Q: What is the target?

A: It is a protein from the Patescibacteria group that contains a polymerase beta nucleotidyltransferase domain, and the sequence used here may be just one domain of it. The binder is a 92-residue helical minibinder. All structures and binding outcomes here are computational estimates, with no measurement behind them.

Q: The target's sequence is: MTKQLQAEIKTIVDQLVTHYKPEKIILFGSGARGEATDESDLDILVVKKTDDNYHDRVREVSHFLSSQRPLDIVVLTPDELTKAVDEKRLFIRQIFKYGTTLYEASAQ

The binder starts as: RAEEYIYLLEILEIYEKKVIKSKKIKEIFDILFDFFDKYFFISLMNGVDDLTDILFEFFKKFKRKKTKKEILELLEEFKEKLKEELKEIEKQ

Predicted structure:
Amino acid sequence: MTKQLQAEIKTIVDQLVTHYKPEKIILFGSGARGEATDESDLDILVVKKTDDNYHDRVREVSHFLSSQRPLDIVVLTPDELTKAVDEKRLFIRQIFKYGTTLYEASAQ
Amino acid sequence: RAEEYIYLLEILEIYEKKVIKSKKIKEIFDILFDFFDKYFFISLMNGVDDLTDILFEFFKKFKRKKTKKEILELLEEFKEKLKEELKEIEKQ
């Protein structure tokens, strides 16, 4: 992972943690596999407890984020994520198999 | 499941008509974002794994298009992909 990509990721994580306060952030896709190029999207799973419908979550997150490259943001609640894992949804299983946890809130 | 693909193809015709009527690229992207956000989430939560992947990957491709012509061409490619998957499901 290049220094430039690491800095881009850190900026995204800092923005999410500051403004959205998620429980967890996971990098997936080509970025997590070390296959990202200068033209690659960054694929990010955000886990956040919320009553908002899916579209409104994505819209809210997109409002804070600034990025030079395209971002693909998926926002799930902890319950939705647990359900997807328990039901062995392939999309989610691949995130956990190949993804990299960027942030996890402390349970304090 | 075949029903999810059939339904999505029917809905996609409605969205395609909206894209065709739109003259501004920003309006076209608003239409596409509404479609993909909604149906990606629905397919993920209903466990339609292959459709979930198709929706996610095509949405990435749409975000990179710059003109209405390119978007309409990609919409045809997307419809053909859905029809191909539906045919494979119906053979089973």

Where do they meet?

A: In the starting model, the binder's second and third helices lie across the target's helices, strands and loops. The site includes the target's aromatic and aliphatic side chains Phe28, Tyr54, Val74, Leu76, Leu90 and Phe91, along with the charged Asp41, Asp43, Asp72, Glu80 and Arg89. Each mutant of the binder is compared with the reference, meaning the best design so far, which at first is the starting design.

Q: What does D37L do?

A: D37L scores far below the reference. The binder's Asp37, in the second helix, rests against the target's Tyr54 and His55 and hydrogen-bonds to His55. With leucine, the prediction finds no reliable placement for the binder. A bulkier, wholly nonpolar side chain may be a poor match for this partly polar spot.

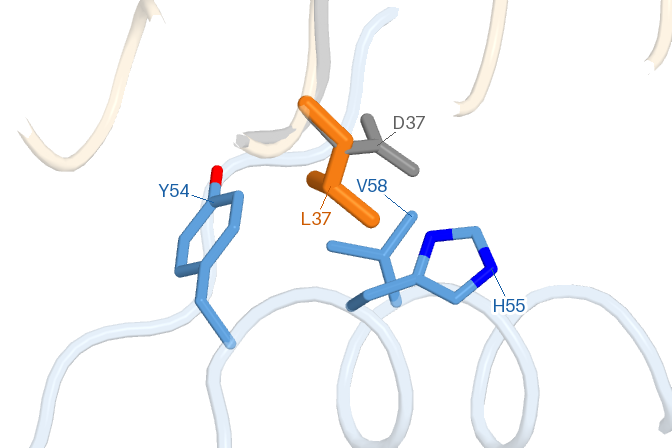
D37L is overlaid on the reference pose, with the old side chain in gray, the new one in orange and the target's Tyr54, His55 and Val58 in blue. These views use one predicted model apiece and draw its polar contacts as dashes; the text goes by what most predictions agree on, which may be fewer bonds.

Q: What about L44Y?

A: L44Y is predicted to be very harmful. Leu44, farther along the same binder helix, nestles against the target's Leu76, Phe91 and Ile92, while its backbone hydrogen-bonds to Arg89. The mutant has no dependable pose. Tyrosine plausibly brings too much bulk, as well as a hydroxyl, to this greasy patch.

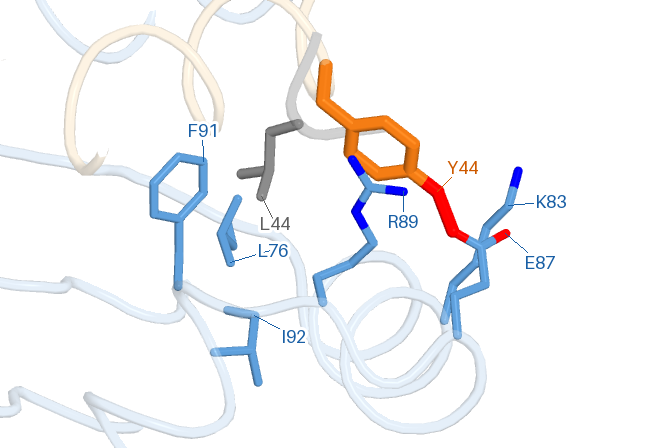
L44Y is shown with the target's Leu76, Arg89, Phe91 and Ile92.

Q: How does F40L fare?

A: It comes out far behind in the prediction. The binder's Phe40, also in the second helix, sits among the target's Tyr54, Val74 and Phe91, and with leucine the docking becomes uncertain. Leucine is still hydrophobic, so what is missing is probably the size and flat face of the ring between aromatic neighbors.

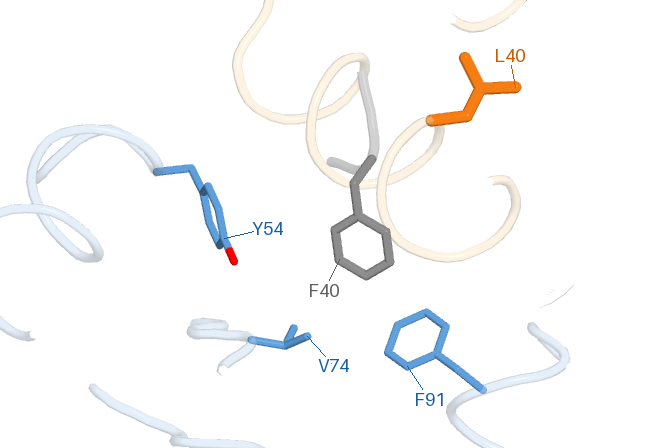
F40L is shown with the target's Tyr54, Val74 and Phe91.

Q: And F41L, next door?

A: F41L also scores far below the reference. The binder's Phe41 lies against the target's Tyr54, Leu76 and Glu80, whereas the leucine mutant cannot be placed with confidence. A flat ring may fit beside Tyr54 in a way that a branched chain does not.

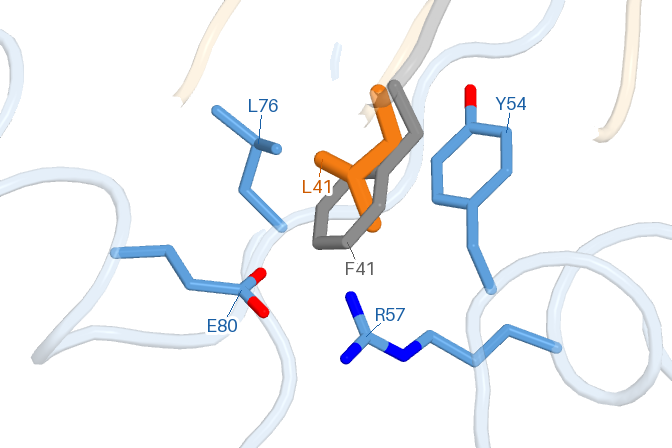
F41L is shown with the target's Tyr54, Arg57, Leu76 and Glu80.

Q: What happens with L44I?

A: The prediction puts L44I far behind, with no trustworthy pose. Isoleucine has the same atoms as leucine but branches closer to the backbone. That suggests the fit against the target's Leu76, Phe91 and Ile92 depends on shape, although isoleucine's weaker preference for helices could also contribute.

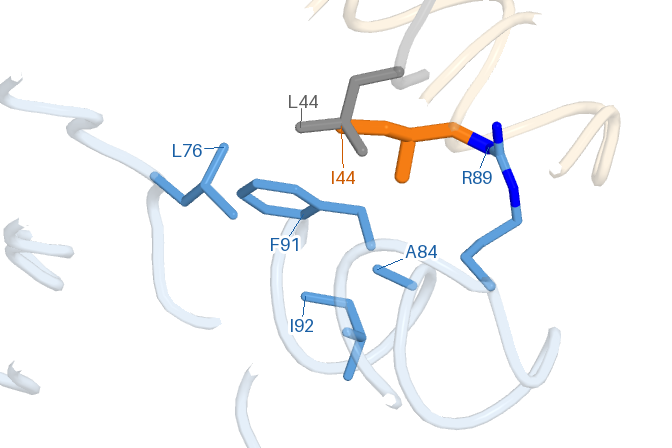
L44I is shown with the target's Leu76, Ala84, Phe91 and Ile92.

Q: What is the outcome for F41I?

A: It is predicted to be very harmful. The phenylalanine's contacts with the target's Tyr54, Leu76 and Glu80 give way to an uncertain placement. With both leucine and isoleucine behaving this way, hydrophobicity alone seems insufficient at binder position 41.

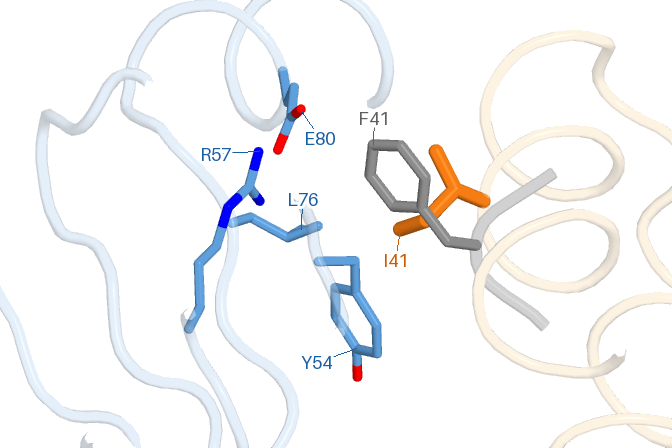
F41I is shown with the target's Tyr54, Arg57, Leu76 and Glu80.

Q: How do F41Q, G47S and F56K do together?

A: This mutant scores far below the reference, and no clear pose emerges. It removes the binder's ring at 41, alters a loop glycine that only grazes the target's Arg89, and replaces Phe56 in the third helix, which lies against the target's Phe28, Asp43, Asp72 and Phe91. Lysine might suit those aspartates, but it gives up the aromatic packing. The effects of the mutations cannot be separated.

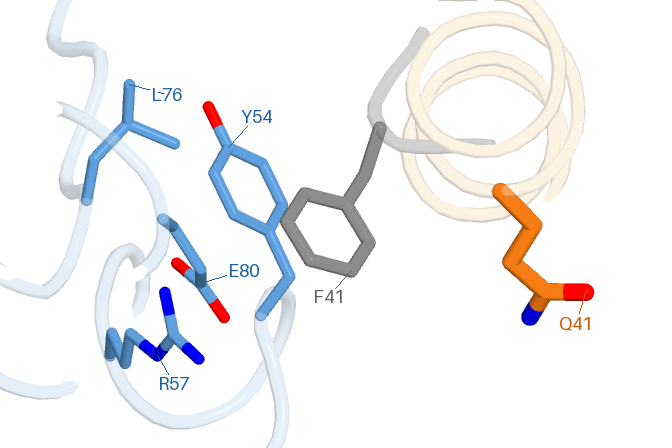
F41Q is overlaid on the reference pose beside the target's Tyr54, Leu76 and Glu80.

Q: What about D37E with F56N?

A: The pair comes out far behind in the prediction and yields no reliable complex. Glutamate keeps the charge next to the target's His55 but lengthens the side chain, while asparagine puts a small polar group where a ring met the target's Phe28 and Phe91. Either or both could be responsible.

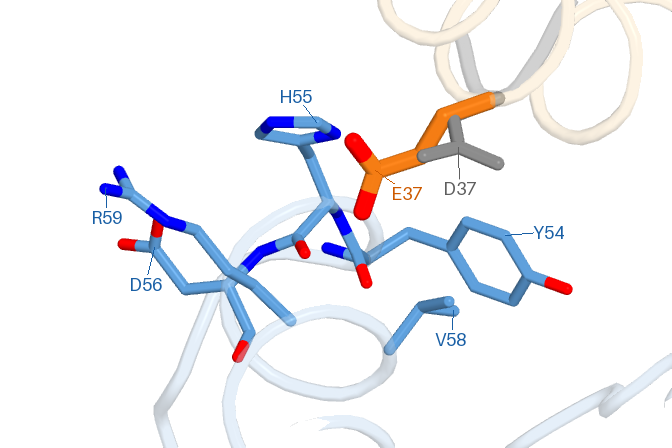
D37E is overlaid on the reference pose near the target's Tyr54, His55 and Val58.

Q: How does L44F compare?

A: L44F scores plainly below the reference. The new ring keeps leucine's contacts with the target's Leu76, Phe91 and Ile92, retains the backbone bond to Arg89 and also reaches Ala84. Elsewhere, the binder's Phe56 picks up the target's Val74, but its Phe41 loses Leu76 and its Met45 loses a backbone hydrogen bond to Arg89. The larger side chain appears to fit at its neighbors' expense.

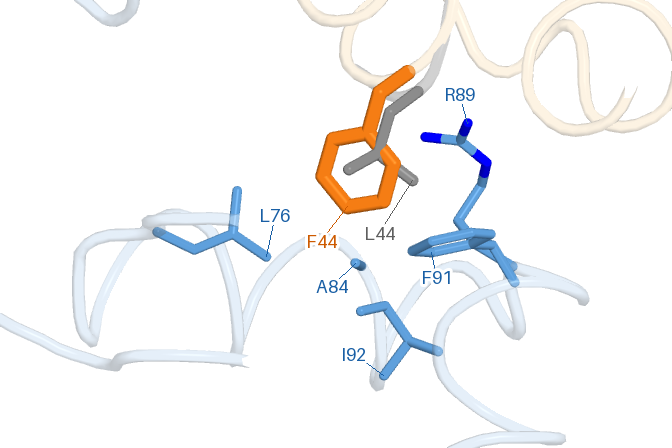
L44F is shown with the target's Leu76, Ala84, Arg89, Phe91 and Ile92.

Q: And D37F with K60H?

A: Together they are predicted to be very harmful, leaving the binding mode unresolved. A large ring replaces the aspartate beside the target's Tyr54 and His55. In the binder's third helix, Lys60 forms a salt bridge with the target's Asp43 and touches Asp72, a role that the shorter, mostly neutral histidine is unlikely to fill. Neither mutation can be singled out.

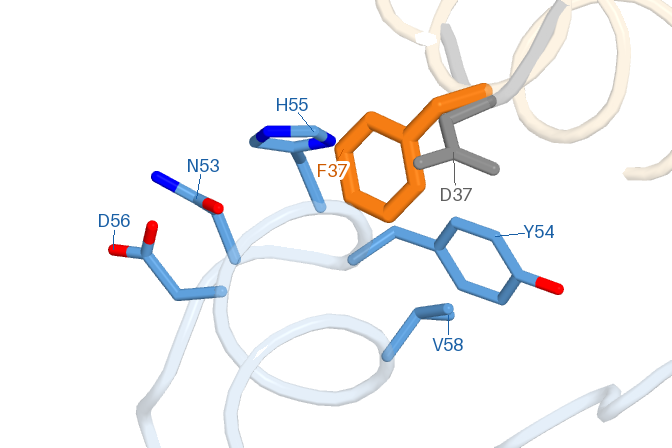
D37F is overlaid on the reference pose near the target's Tyr54, His55 and Asp56.

Q: What does D37E do alongside L44E?

A: That mutant scores far below the reference and has no convincing pose. Besides lengthening the side chain next to the target's His55, it puts a negative charge where leucine met the target's Leu76, Phe91 and Ile92. Burying a carboxylate there would be costly, though D37E may share the responsibility.

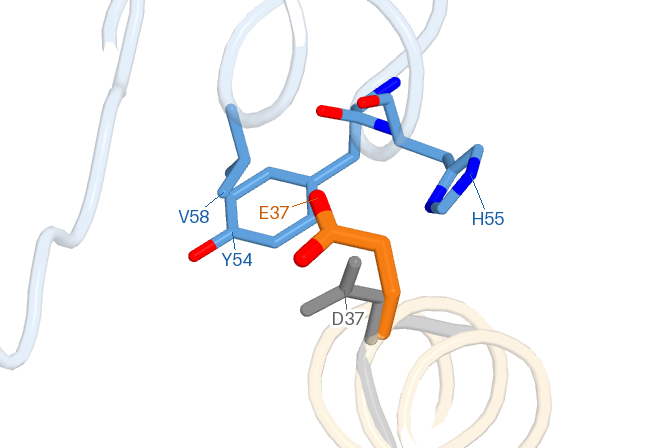
D37E is overlaid on the reference pose with the target's Tyr54, His55 and Val58.

Q: What about L44Q, F56Y and K63N?

A: They come out far behind in the prediction, and the binder sits in a different pose. Its Gln44 hydrogen-bonds to the target's Arg89 in place of leucine's hydrophobic packing. Its Tyr56 and Asn63 make no lasting contact, whereas Phe56 lay against the target's Phe28 and Phe91, and Lys63 formed a salt bridge with Asp72 and a hydrogen bond to the Leu71 backbone. Which mutation drives the shift is unclear.

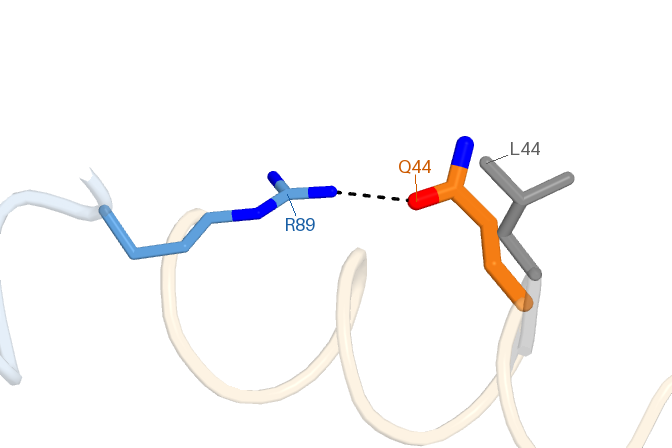
L44Q is shown with the target's Arg89, with the old binder overlaid on the new pose.

Q: What is the effect of R64M?

A: R64M is predicted to be very harmful. Arg64, in the binder's third helix, forms a salt bridge with the target's Asp41, hydrogen-bonds to the Glu39 backbone and leans on Pro70. Methionine is long but offers neither the charge nor the hydrogen-bond donors, and the mutant has no secure placement. This acidic loop probably helps anchor the helix.

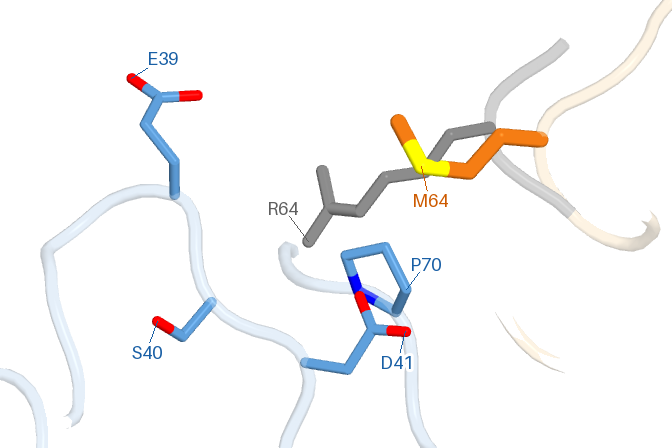
R64M is shown with the target's Glu39, Ser40, Asp41 and Pro70.

Q: How does F41H do?

A: F41H scores above the reference and takes its place. Like phenylalanine, histidine lies against the target's Tyr54 and Glu80. It gives up Leu76 but adds a hydrogen bond to Glu80, and the backbone of the binder's Met45 now bonds to the target's Lys83. Histidine seems to keep the flat ring that leucine and isoleucine lack while giving the acid a polar partner.

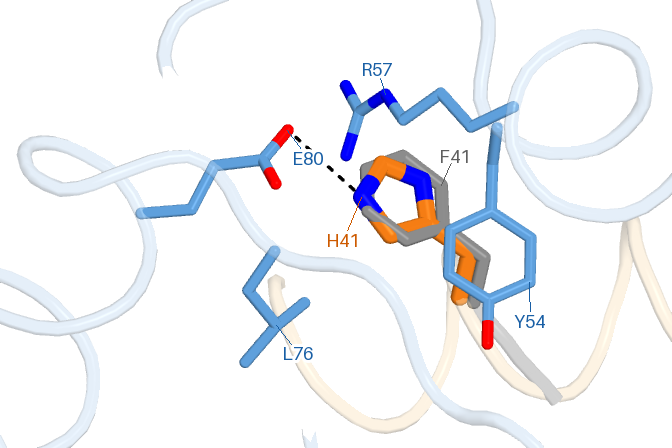
F41H is shown with the target's Tyr54, Arg57, Leu76 and Glu80.

Q: What do M45W and D53E do on that background?

A: The prediction places them far behind the new reference, with no dependable pose. The binder's Met45 rests on the target's Glu80, where tryptophan may be too bulky. Its Asp53, in the third helix, only brushes the target's Leu90 and Phe91, and glutamate extends a charge near those nonpolar groups. Their separate effects are unknown.

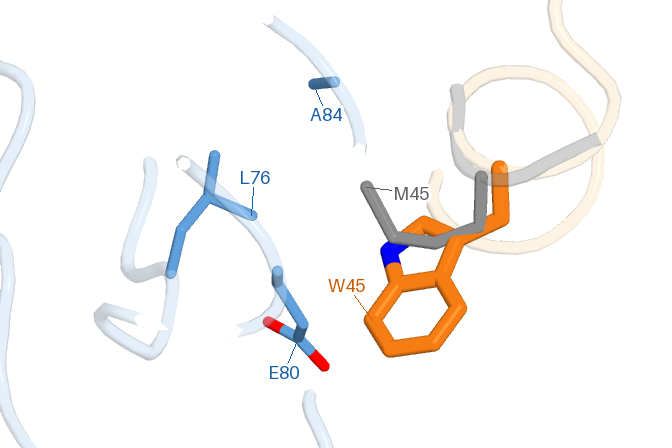
M45W is overlaid on the reference pose near the target's Leu76, Glu80 and Ala84.

Q: And F33N, H41W and D49Y?

A: This mutant scores far below the reference and cannot be docked reliably. The binder's Phe33 has only a glancing contact with the target's His55. Tryptophan is much larger than the histidine fitted against the target's Tyr54 and Glu80, and tyrosine replaces an aspartate that touches the target's Leu90 and hydrogen-bonds to its backbone. Crowding or lost hydrogen bonds could explain the result, but no single mutation is isolated.

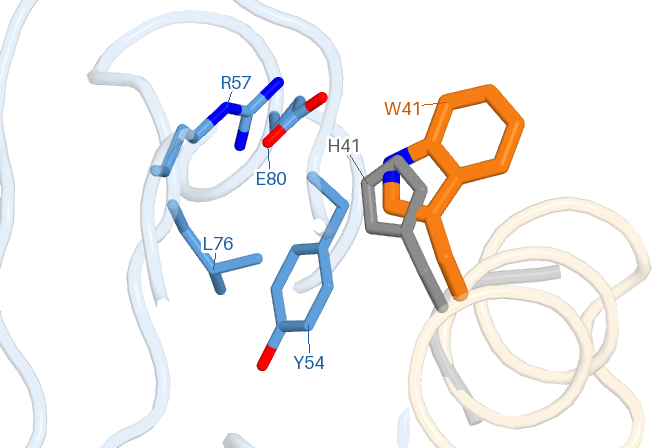
H41W is overlaid on the reference pose with the target's Tyr54, Leu76 and Glu80.

Q: What about D37T with D53M?

A: The pair comes out ahead in the prediction and becomes the reference, keeping F41H. The binder's Thr37 stays against the target's Tyr54 without aspartate's hydrogen bond to His55, so that bond is dispensable here. Its Met53 settles on the target's Phe91, which Asp53 hardly reached.

Elsewhere, the binder's Asp30 gains a salt bridge with the target's Arg59, and its Phe33 now lies against His55 and Val58, though its Leu44 loses Ile92. A compact residue at 37 and a nonpolar one at 53 may let the helices seat better, but the credit belongs to the pair.

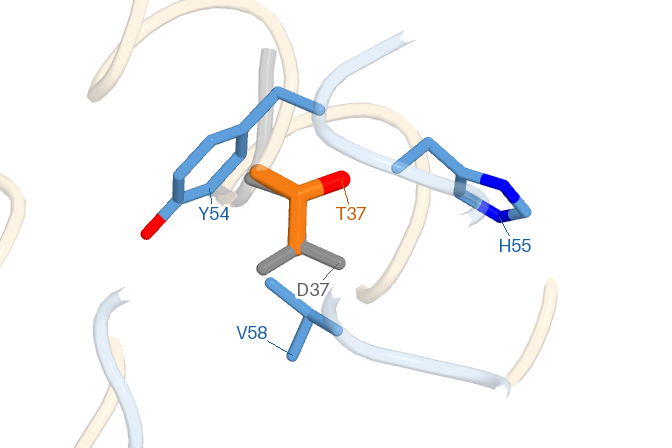
D37T is shown with the target's Tyr54, His55 and Val58.

Q: How do L8V, V48M and K91A fare?

A: They are predicted to be helpful, and this mutant becomes the reference. Binder positions 8 and 91, in the first and fourth helices, have no lasting contact with the target before or after. Loop position 48 only skims the target's Arg89, whether as valine or methionine. These contacts do not explain the gain.

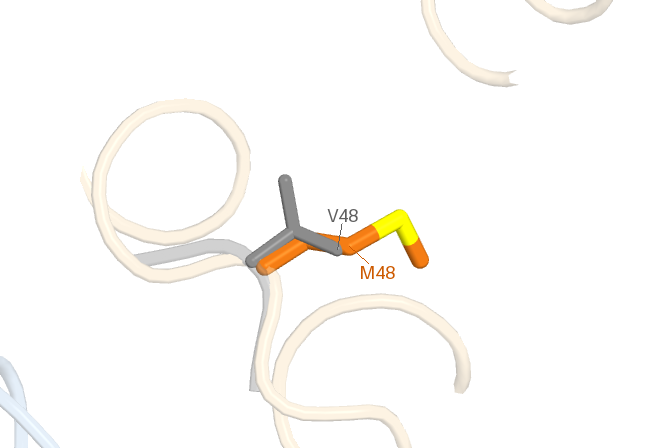
V48M is shown with no target residue near enough to be drawn.

Q: Which design is best overall?

A: That one, carrying L8V, D37T, F41H, V48M, D53M and K91A. It scores far above the starting design, and its interface is predicted with confidence.

Its sequence is: RAEEYIYVLEILEIYEKKVIKSKKIKEIFDILFDFFTKYFHISLMNGMDDLTMILFEFFKKFKRKKTKKEILELLEEFKEKLKEELKEIEAQ

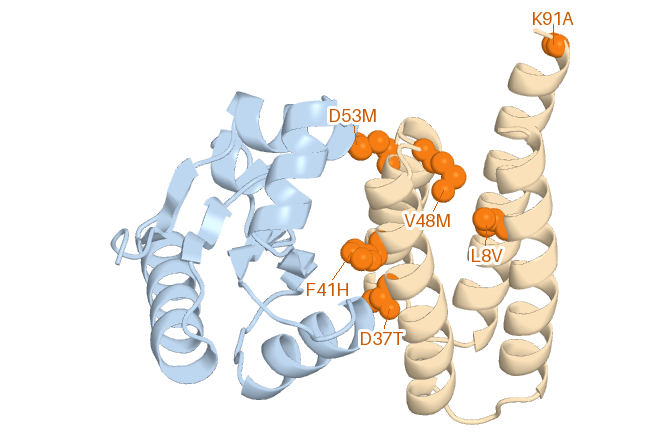
The final complex has the target in pale blue, the binder in pale orange and the side chains that differ from the start as orange spheres.

Q: What does this target want from a binder?

A: The predictions favor a closely fitted hydrophobic center. On the binder, that means phenylalanine at 40 against the target's Tyr54, Val74 and Phe91, and leucine at 44 against Leu76. The binder's Thr52, Met53 and Phe56 also cover the target's Phe91, although their individual contributions are untested.

Around that center, they favor histidine at binder position 41, as a modest ring that can hydrogen-bond to the target's Glu80, and a compact residue such as threonine at 37. The target's acidic patch of Asp41, Asp43 and Asp72 is met by the binder's Lys60, Lys63 and Arg64, with the clearest evidence for Arg64. In the final model, the binder's Asp30 and Asp49 pair with the target's Arg59 and Arg89.

The predictions argue against leucine at binder position 37 or 40, branched aliphatic residues at 41, larger or differently branched residues at 44, and loss of the arginine at 64. Polar replacements at 44 and 56 also fare poorly, though they appear only alongside other mutations.